Client: The target is the YpoC-like domain-containing protein from Evansella cellulosilytica: MLVNKKLWKVPEAFVLSPFYGKGAEITISNDVDFVQGDLFHYDIRLALNCANNTEQPWDNLQTLILKVKNLWLNEGLPTLTQCFHERNRNKARPYMLYYLSLYIQTMIWLQERPVYTLNAIQEQLNHLPYAPMNIRERISFILNSPDHYHSFITLKQLFEESHKKWTIYLMKKN

The starting design is a 63-residue minibinder: QPVQDLDVDNEADILSVRTAIYNLYRAQNPQGEESDDAIAERVVDYTAAELRVALEEVKRAHQ

Folding the sequences together gives this model.
């Protein structure tokens, strides 16, 4: 059965400021890649059983980390650099939330599972074998002030450090 | 993908290149003088030039 686009209530498991507030809604689409759509789209779609099960992020972990690295380096980093150069925090904010959500997704997807809940997300991330130092505090800092320049610097460092750790994890796993 | 076909200039091959080099260095380290983590840390930090040289070593070992 095909569901083109439809508006759903975000499940309680994904209600976490600043991503989604109570009563927030998400548009679910069948025809988008696993990195596209509203924040945590892939994971929420699975939680709602709305999808026809398109390609999973963990079907090829090498492709996953390369795809995420390229999205960040080719689109995220230049866009956010320009936003903060213009001192336009309002323009930066949706990109900061998108790339933070993608970072969290990638950290969890490398365990070959979706994000089931954002509850205690800092602790979930900290227990991963490739977690960078102080990830609890660094994630909390970004969540508290996603439109601040220092949050962008923190996110940039997380992507840089984590891509190295993801590469080491996959290199040793083979 | 056979190691002979790996190309440092192909972004899609880079993880496979690093993995092949990592496995060669582990095989050359029978006394365990360098831990697996230390080997992996060294290989992940290789420049393109270092990867090319090390990949040639891998290719020779597989001939």
């Amino acid at each position: 059965m095909l569901v083109n686009k439809k508006l759903w209530k975000v499940p309680e498991a994904f209600v976490l400021s600043p991503f989604y507030g109570k009563g927030a809604e998400i548009t679910i689409s069948n025809d988008v890649d696993f990195v596209q759509g509203d924040l945590f789209h892939y994971d929420i779609r699975l939680a709602l059983n709305c999808a026809n099960n398109t390609e999973q992020p963990w079907d090829n972990l090498q492709t996953l980390i390369l795809k995420v690295k390229n999205l960040w380096l080719n689109e995220g980093l230049p866009t956010l650099t320009q936003c903060f150069h213009e001192r336009n925090r309002n323009k930066a904010r949706p990109y900061m939330l998108y790339y933070l959500s993608l970072y969290i997704q990638t950290m969890i997807w490398l365990q070959e599972r979706p994000v089931y809940t954002l509850n205690a997300i800092q602790e979930q991330l900290n227990h991963l074998p490739y977690a960078p130092m102080n990830i609890r505090e660094r994630i909390s800092f970004i969540l508290n002030s996603p439109d601040h320049y220092h949050s962008f610097i923190t996110l940039k460092q997380l992507f840089e450090e984590s891509h190295k750790k993801w590469t080491i994890y996959l290199m040793k796993k083979n | 993908q056979p190691v002979q076909d790996l190309d440092v200039d192909n972004e899609a091959d880079i993880l496979s290149v690093r993995t092949a080099i990592y496995n060669l260095y582990r095989a050359q380290n029978p006394q365990g003088e360098e831990s697996d983590d230390a080997i992996a840390e060294r290989v992940v930090d290789y420049t393109a030039a270092e990867l090319r040289v090390a990949l040639e070593e891998v290719k020779r070992a597989h001939q």

Where do they meet?

Consultant: On a mostly helical site. The binder's first helix lies against target Gln62, Leu66, Asn70, Leu170, Met171 and Lys172. Its second covers target Lys164, Thr167 and Ile168, and also reaches Met171 and Lys172. All structures and outcomes here are computed, with no affinity measurements behind them. Each step mutates the best design so far, called the parent.

Client: With the binder's aspartate 37 to asparagine, is binding tightened or loosened?

Consultant: Neither, by the predictions. On the second helix, Asp37 forms a salt bridge with target Lys172. Neutral Asn37 makes a hydrogen bond there instead, which apparently serves about as well. The parent stands.

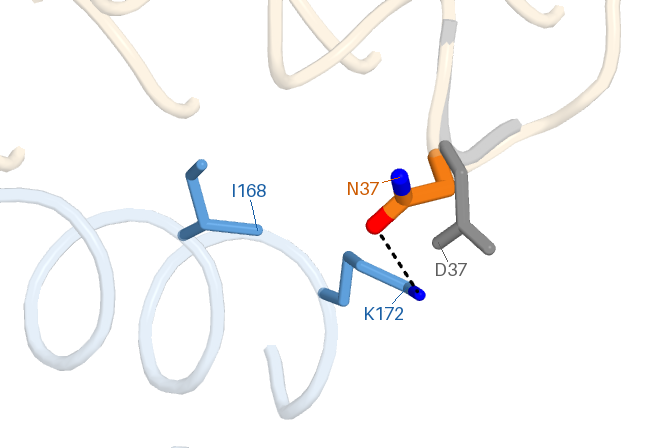
Aspartate 37 to asparagine near target Ile168 and Lys172, with the old side chain gray, the new one orange and target residues blue. Here and below, any dashes link polar atoms that lie close in one sampled model; the text goes by what most predictions agree on, which may be fewer bonds.

Client: Does leucine 15 to serine bring stronger binding than the parent's?

Consultant: No, predicted binding weakens. Leu15, on the first helix, rests against target Gln62 and Leu170. Small, polar serine reaches only Gln62, and the hydrogen bonds from binder Glu11 to target Asn70 and from binder Ala12's backbone to Gln62 disappear. Leucine probably steadies this whole stretch, and it stays.

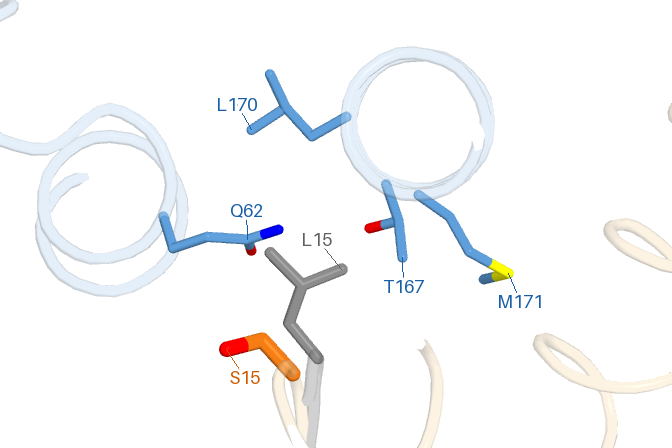
Leucine 15 to serine, with target Gln62, Thr167, Leu170 and Met171.

Client: Is a variant with glutamate 11 to isoleucine and threonine 19 to tyrosine worth pursuing?

Consultant: No, it is predicted to bind far worse, with no reliable placement on the target. In the parent's first helix, Glu11 touches target Leu66 and hydrogen-bonds to Asn70, while Thr19 grazes target Met171 and Asn174. Isoleucine's side chain cannot make that bond, and tyrosine may be too large, but their effects can't be separated.

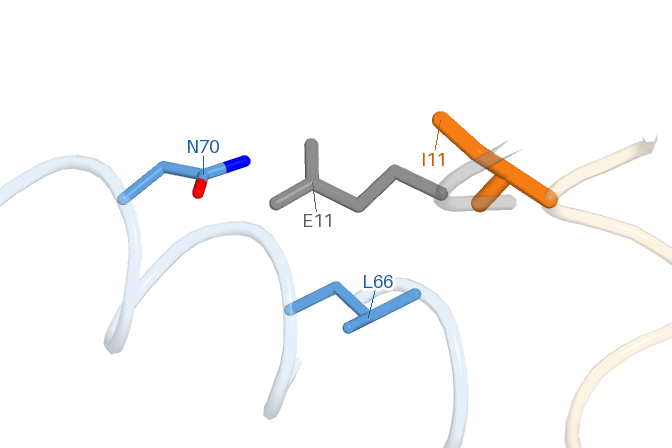
Glutamate 11 to isoleucine, with target Leu66 and Asn70.

Client: Assess whether valine 44 to alanine damages binding.

Consultant: It doesn't; modelled binding improves. Val44, on the second helix, sits against target Lys164, Thr167 and Ile168. Alanine gives up Thr167 and keeps the others. A smaller side chain may let the helices settle closer, and alanine also favors helix formation more than valine. This becomes the parent.

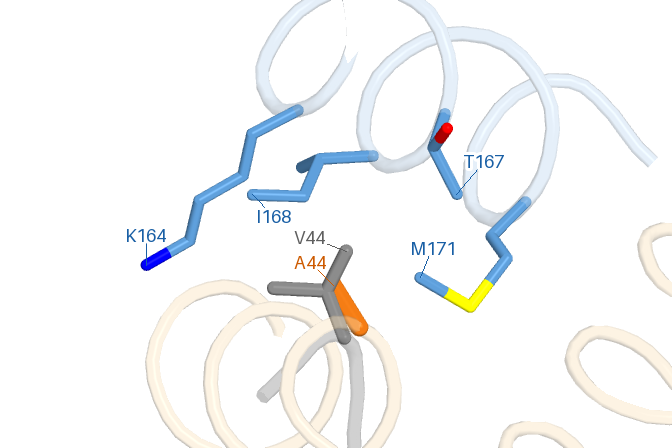
Valine 44 to alanine, with target Lys164, Thr167, Ile168 and Met171.

Client: Suppose alanine 12 to glutamate and glutamate 41 to phenylalanine were present. Would the binder be poorer?

Consultant: Yes, a poorer one is expected. Glu12 loses alanine's backbone hydrogen bond to target Gln62 and only brushes Leu66. On the second helix, Phe41 still touches target Lys164 and Ile168 but cannot form glutamate's salt bridge with the lysine. Either loss could matter; neither mutation is kept.

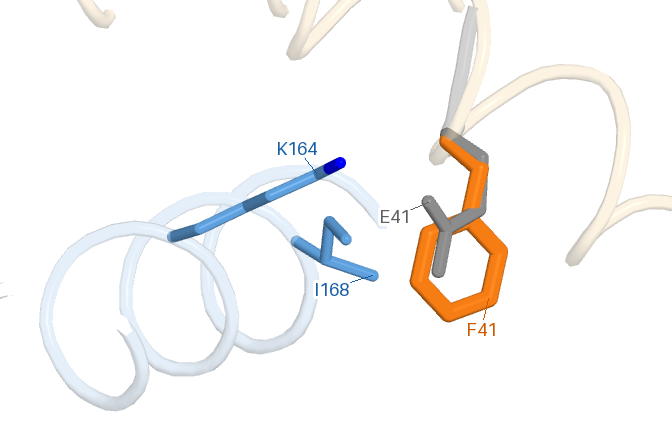
Glutamate 41 to phenylalanine, with target Lys164 and Ile168.

Client: With threonine 19 to lysine and alanine 40 to leucine, does binding tighten or loosen?

Consultant: It loosens greatly in the prediction. Lys19 trades threonine's contact with target Asn174 for Met171 and a hydrogen bond to Lys173's backbone. On the second helix, Leu40 adds target Met171 to alanine's Ile168 and Lys172. Binder Leu15 also gains Met171, but other binder-to-target contacts vanish: Ser16's hydrogen bond to Gln62, Tyr22 against Lys172, and Ala44 against Lys164. The added bulk may shift the binder. Both are dropped.

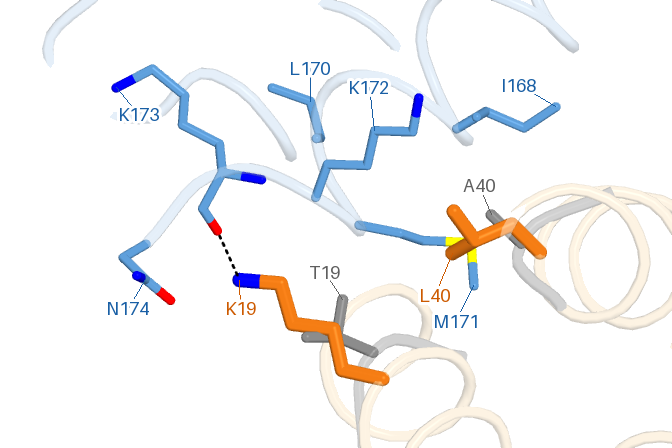
Alanine 40 to leucine and threonine 19 to lysine, with target Ile168 and Leu170 through Asn174.

Client: Does alanine 40 to phenylalanine alone strengthen binding?

Consultant: No, predicted binding falls sharply, and no dependable bound arrangement emerges. Ala40 nestles against target Ile168 and Lys172, where there is probably no room for a ring. Alanine stays.

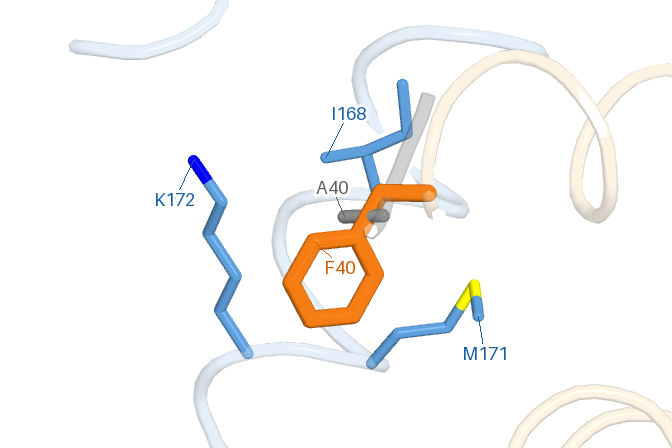
Alanine 40 to phenylalanine, with target Ile168, Met171 and Lys172.

Client: Is asparagine 29 to aspartate worth pursuing?

Consultant: Not for binding, which is predicted to be about unchanged. Neither residue holds a contact with the target from this binder loop, so the new charge seems to matter little. The parent stands.

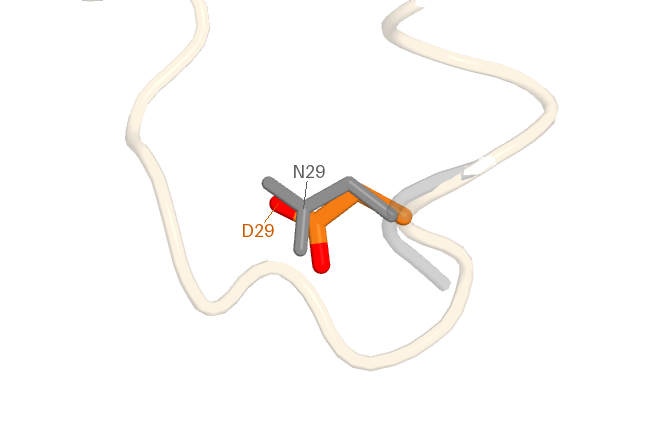
Asparagine 29 to aspartate, with no target residue close enough to draw.

Client: Assess whether leucine 15 to tyrosine harms binding.

Consultant: It does; computed binding suffers. In this parent, Leu15 touches target Gln62, Thr167 and Leu170. Tyrosine leaves Leu170, adds Ile65, Leu66 and His163, and hydrogen-bonds to that histidine, while binder Ala44 loses target Lys164. A wider reach apparently doesn't replace leucine's fit; like serine, tyrosine misses Leu170. Leucine stays.

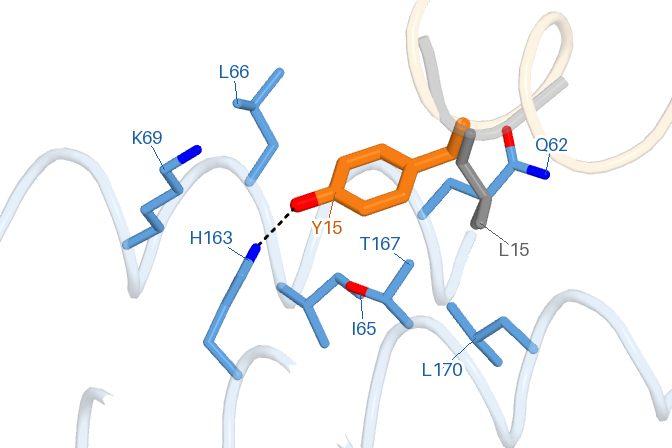
Leucine 15 to tyrosine, with target residues including Gln62, His163, Thr167 and Leu170.

Client: Suppose we had tyrosine 22 to glutamate. Would binding be poorer?

Consultant: Yes, far poorer by prediction, and the binder's position becomes uncertain. Tyr22, on the first helix, lies against target Met171 and Lys172. Glutamate could in principle pair with the lysine, but the ring's broad surface seems to be what this spot needs. Tyrosine stays.

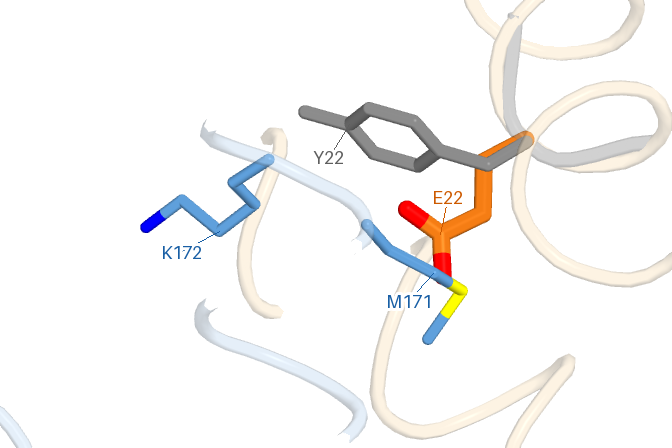
Tyrosine 22 to glutamate, laid onto the parent's pose, with target Met171 and Lys172.

Client: With aspartate 13 to leucine, is binding tighter or looser?

Consultant: Much looser, the modelling says. Asp13, on the first helix, only skims target Gln62, and leucine makes no lasting contact. Yet binder Leu15 loses target Leu170, and binder Ser16 loses its hydrogen bond to Gln62. The effect looks indirect, as aspartate's own contact doesn't explain its size. Aspartate stays.

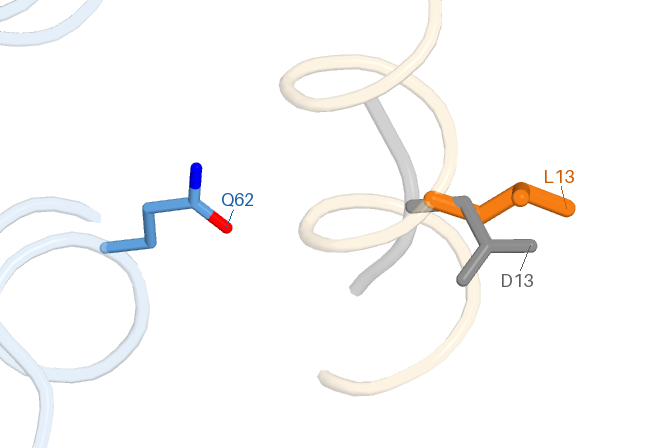
Aspartate 13 to leucine, with target Gln62.

Client: Does the binder's histidine 62 to asparagine give stronger binding?

Consultant: No, predicted binding roughly matches the parent's. This position is on the third helix, and neither side chain engages the target steadily. The mutation isn't kept.

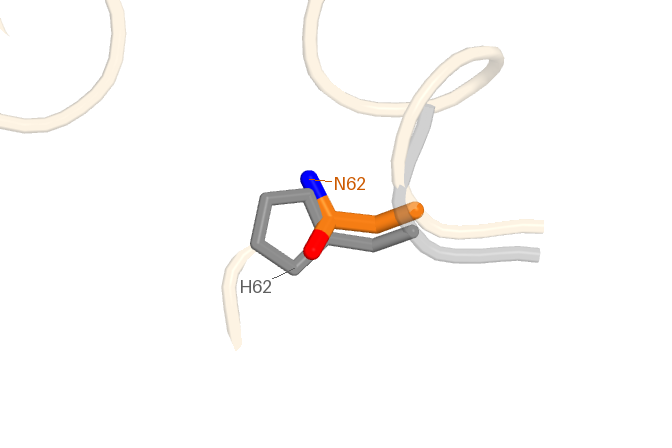
Histidine 62 to asparagine, with no target residue close enough to draw.

Client: Are leucine 15 to tryptophan and tyrosine 22 to tryptophan worth pursuing together?

Consultant: No, binding is expected to be far worse, with no trustworthy model of the complex. Leu15's fit against target Gln62, Thr167 and Leu170, or Tyr22's against Met171 and Lys172, may not survive so large a ring. Which matters more is unresolved, and both are dropped.

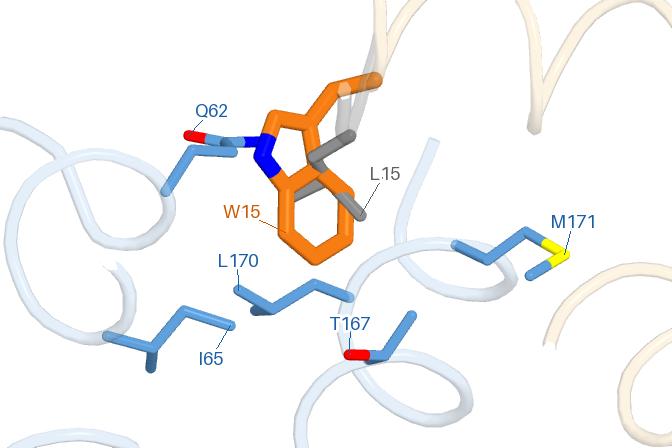
Leucine 15 to tryptophan, with target Gln62, Ile65, Thr167, Leu170 and Met171.

Client: Assess whether alanine 12 to arginine damages binding.

Consultant: It doesn't; predicted binding holds about steady. This first-helix residue hydrogen-bonds to target Gln62 through its backbone, and arginine preserves that bond without adding a contact. The parent stands.

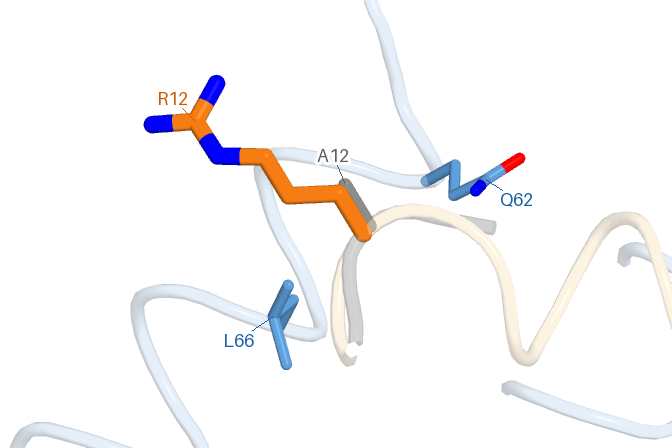
Alanine 12 to arginine, with target Gln62 and Leu66.

Client: Suppose it were alanine 12 to lysine. Would that be poorer?

Consultant: No, about as good as the parent, by prediction. The backbone bond to target Gln62 again survives. Long positive side chains seem tolerated, though the earlier variant containing Glu12 lost the bond, so I wouldn't assume anything fits. Alanine stays.

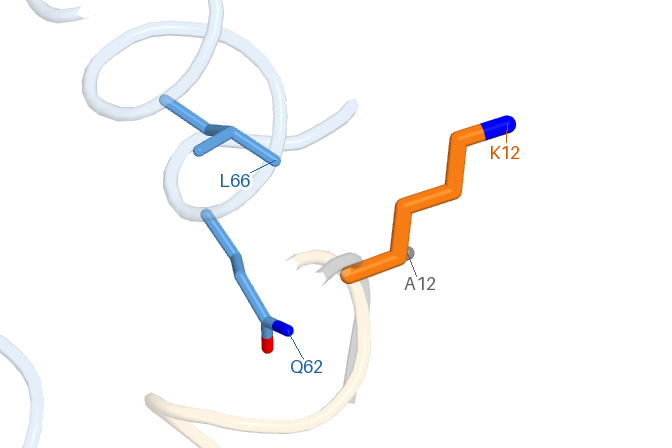
Alanine 12 to lysine, with target Gln62 and Leu66.

Client: With isoleucine 14 to leucine and arginine 18 to phenylalanine, is binding tightened or loosened?

Consultant: Greatly loosened, going by the models. Both lie on the first helix. Position 14 has no stable target contact either way. Phe18 keeps arginine's contact with target Met171 and adds Thr167, but binder Ser16 loses its hydrogen bond to target Gln62. Either the ring or altered packing within the binder could displace the helix. Neither is kept.

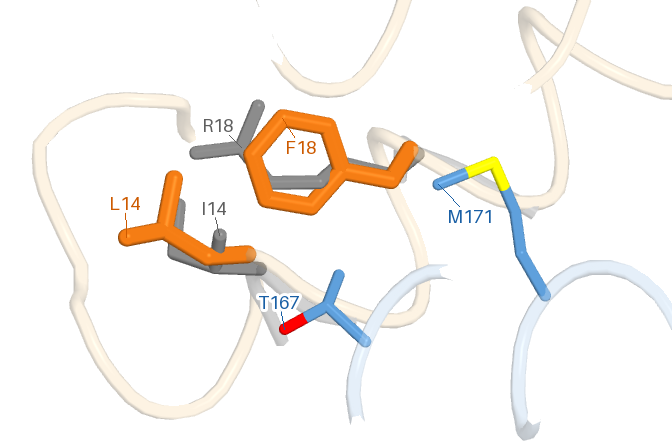
Arginine 18 to phenylalanine and isoleucine 14 to leucine, with target Thr167 and Met171.

Client: Do arginine 18 to glutamine and tyrosine 46 to methionine bring stronger binding?

Consultant: Yes, stronger binding is predicted. Gln18 touches target Met171 just as arginine does, and position 46, in a binder loop, has no sustained target contact before or after. The contacts don't explain the gain. Removing a positive charge facing a lysine-rich site might help, but neither mutation can be credited alone. Both are carried forward.

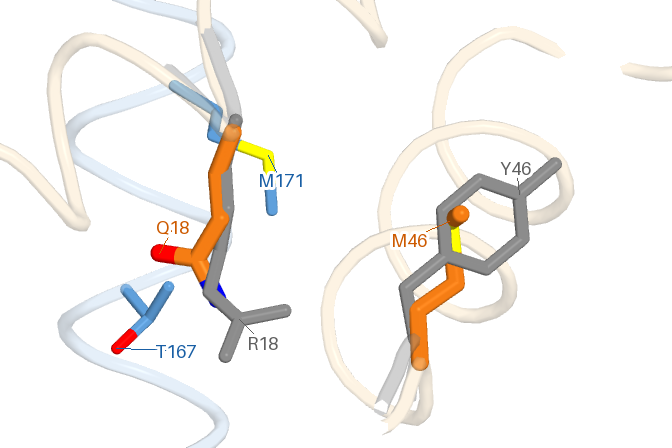
Arginine 18 to glutamine and tyrosine 46 to methionine, with target Thr167 and Met171.

Client: Which design is best overall?

Consultant: The one combining valine 44 to alanine, arginine 18 to glutamine and tyrosine 46 to methionine. It is predicted to bind far better than the start, with a confidently modelled interface: QPVQDLDVDNEADILSVQTAIYNLYRAQNPQGEESDDAIAERVADMTAAELRVALEEVKRAHQ

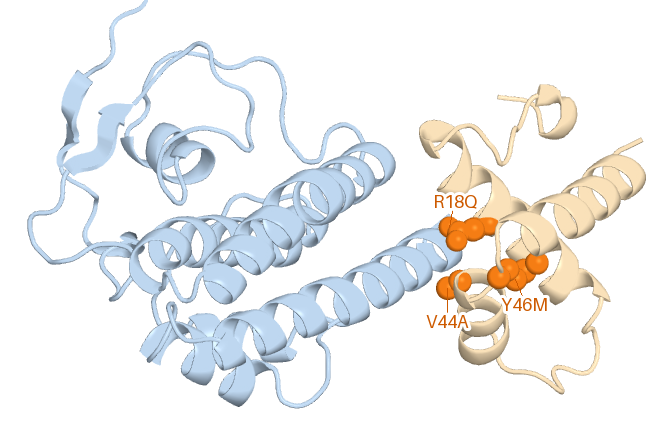
The final complex, target pale blue and binder pale orange, with side chains that differ from the start as orange spheres.

Client: So what does this target want from a binder?

Consultant: The predictions favor a close fit from two helices. On the first, they favor a medium-sized hydrophobic residue, Leu15, against target Gln62, Thr167 and Leu170, and an aromatic Tyr22 against Met171 and Lys172. Around these, binder Glu11 hydrogen-bonds to target Asn70, Ser16 and Ala12's backbone bond to target Gln62, and Gln18 touches target Met171. Asp13 is worth keeping despite its slight contact.

On the second helix, they favor small side chains, Ala40 and Ala44, beside target Ile168, with binder Val43 against target Met171. Binder Glu41 and Asp45 pair with target Lys164, and Asp37 with Lys172, though neutral asparagine does about as well at 37.

They argue against shrinking or enlarging Leu15, replacing Tyr22's ring with an acid, and putting bulk at binder position 40. Extra contacts are no guide alone: several variants gain some, lose established ones, and are predicted to bind worse.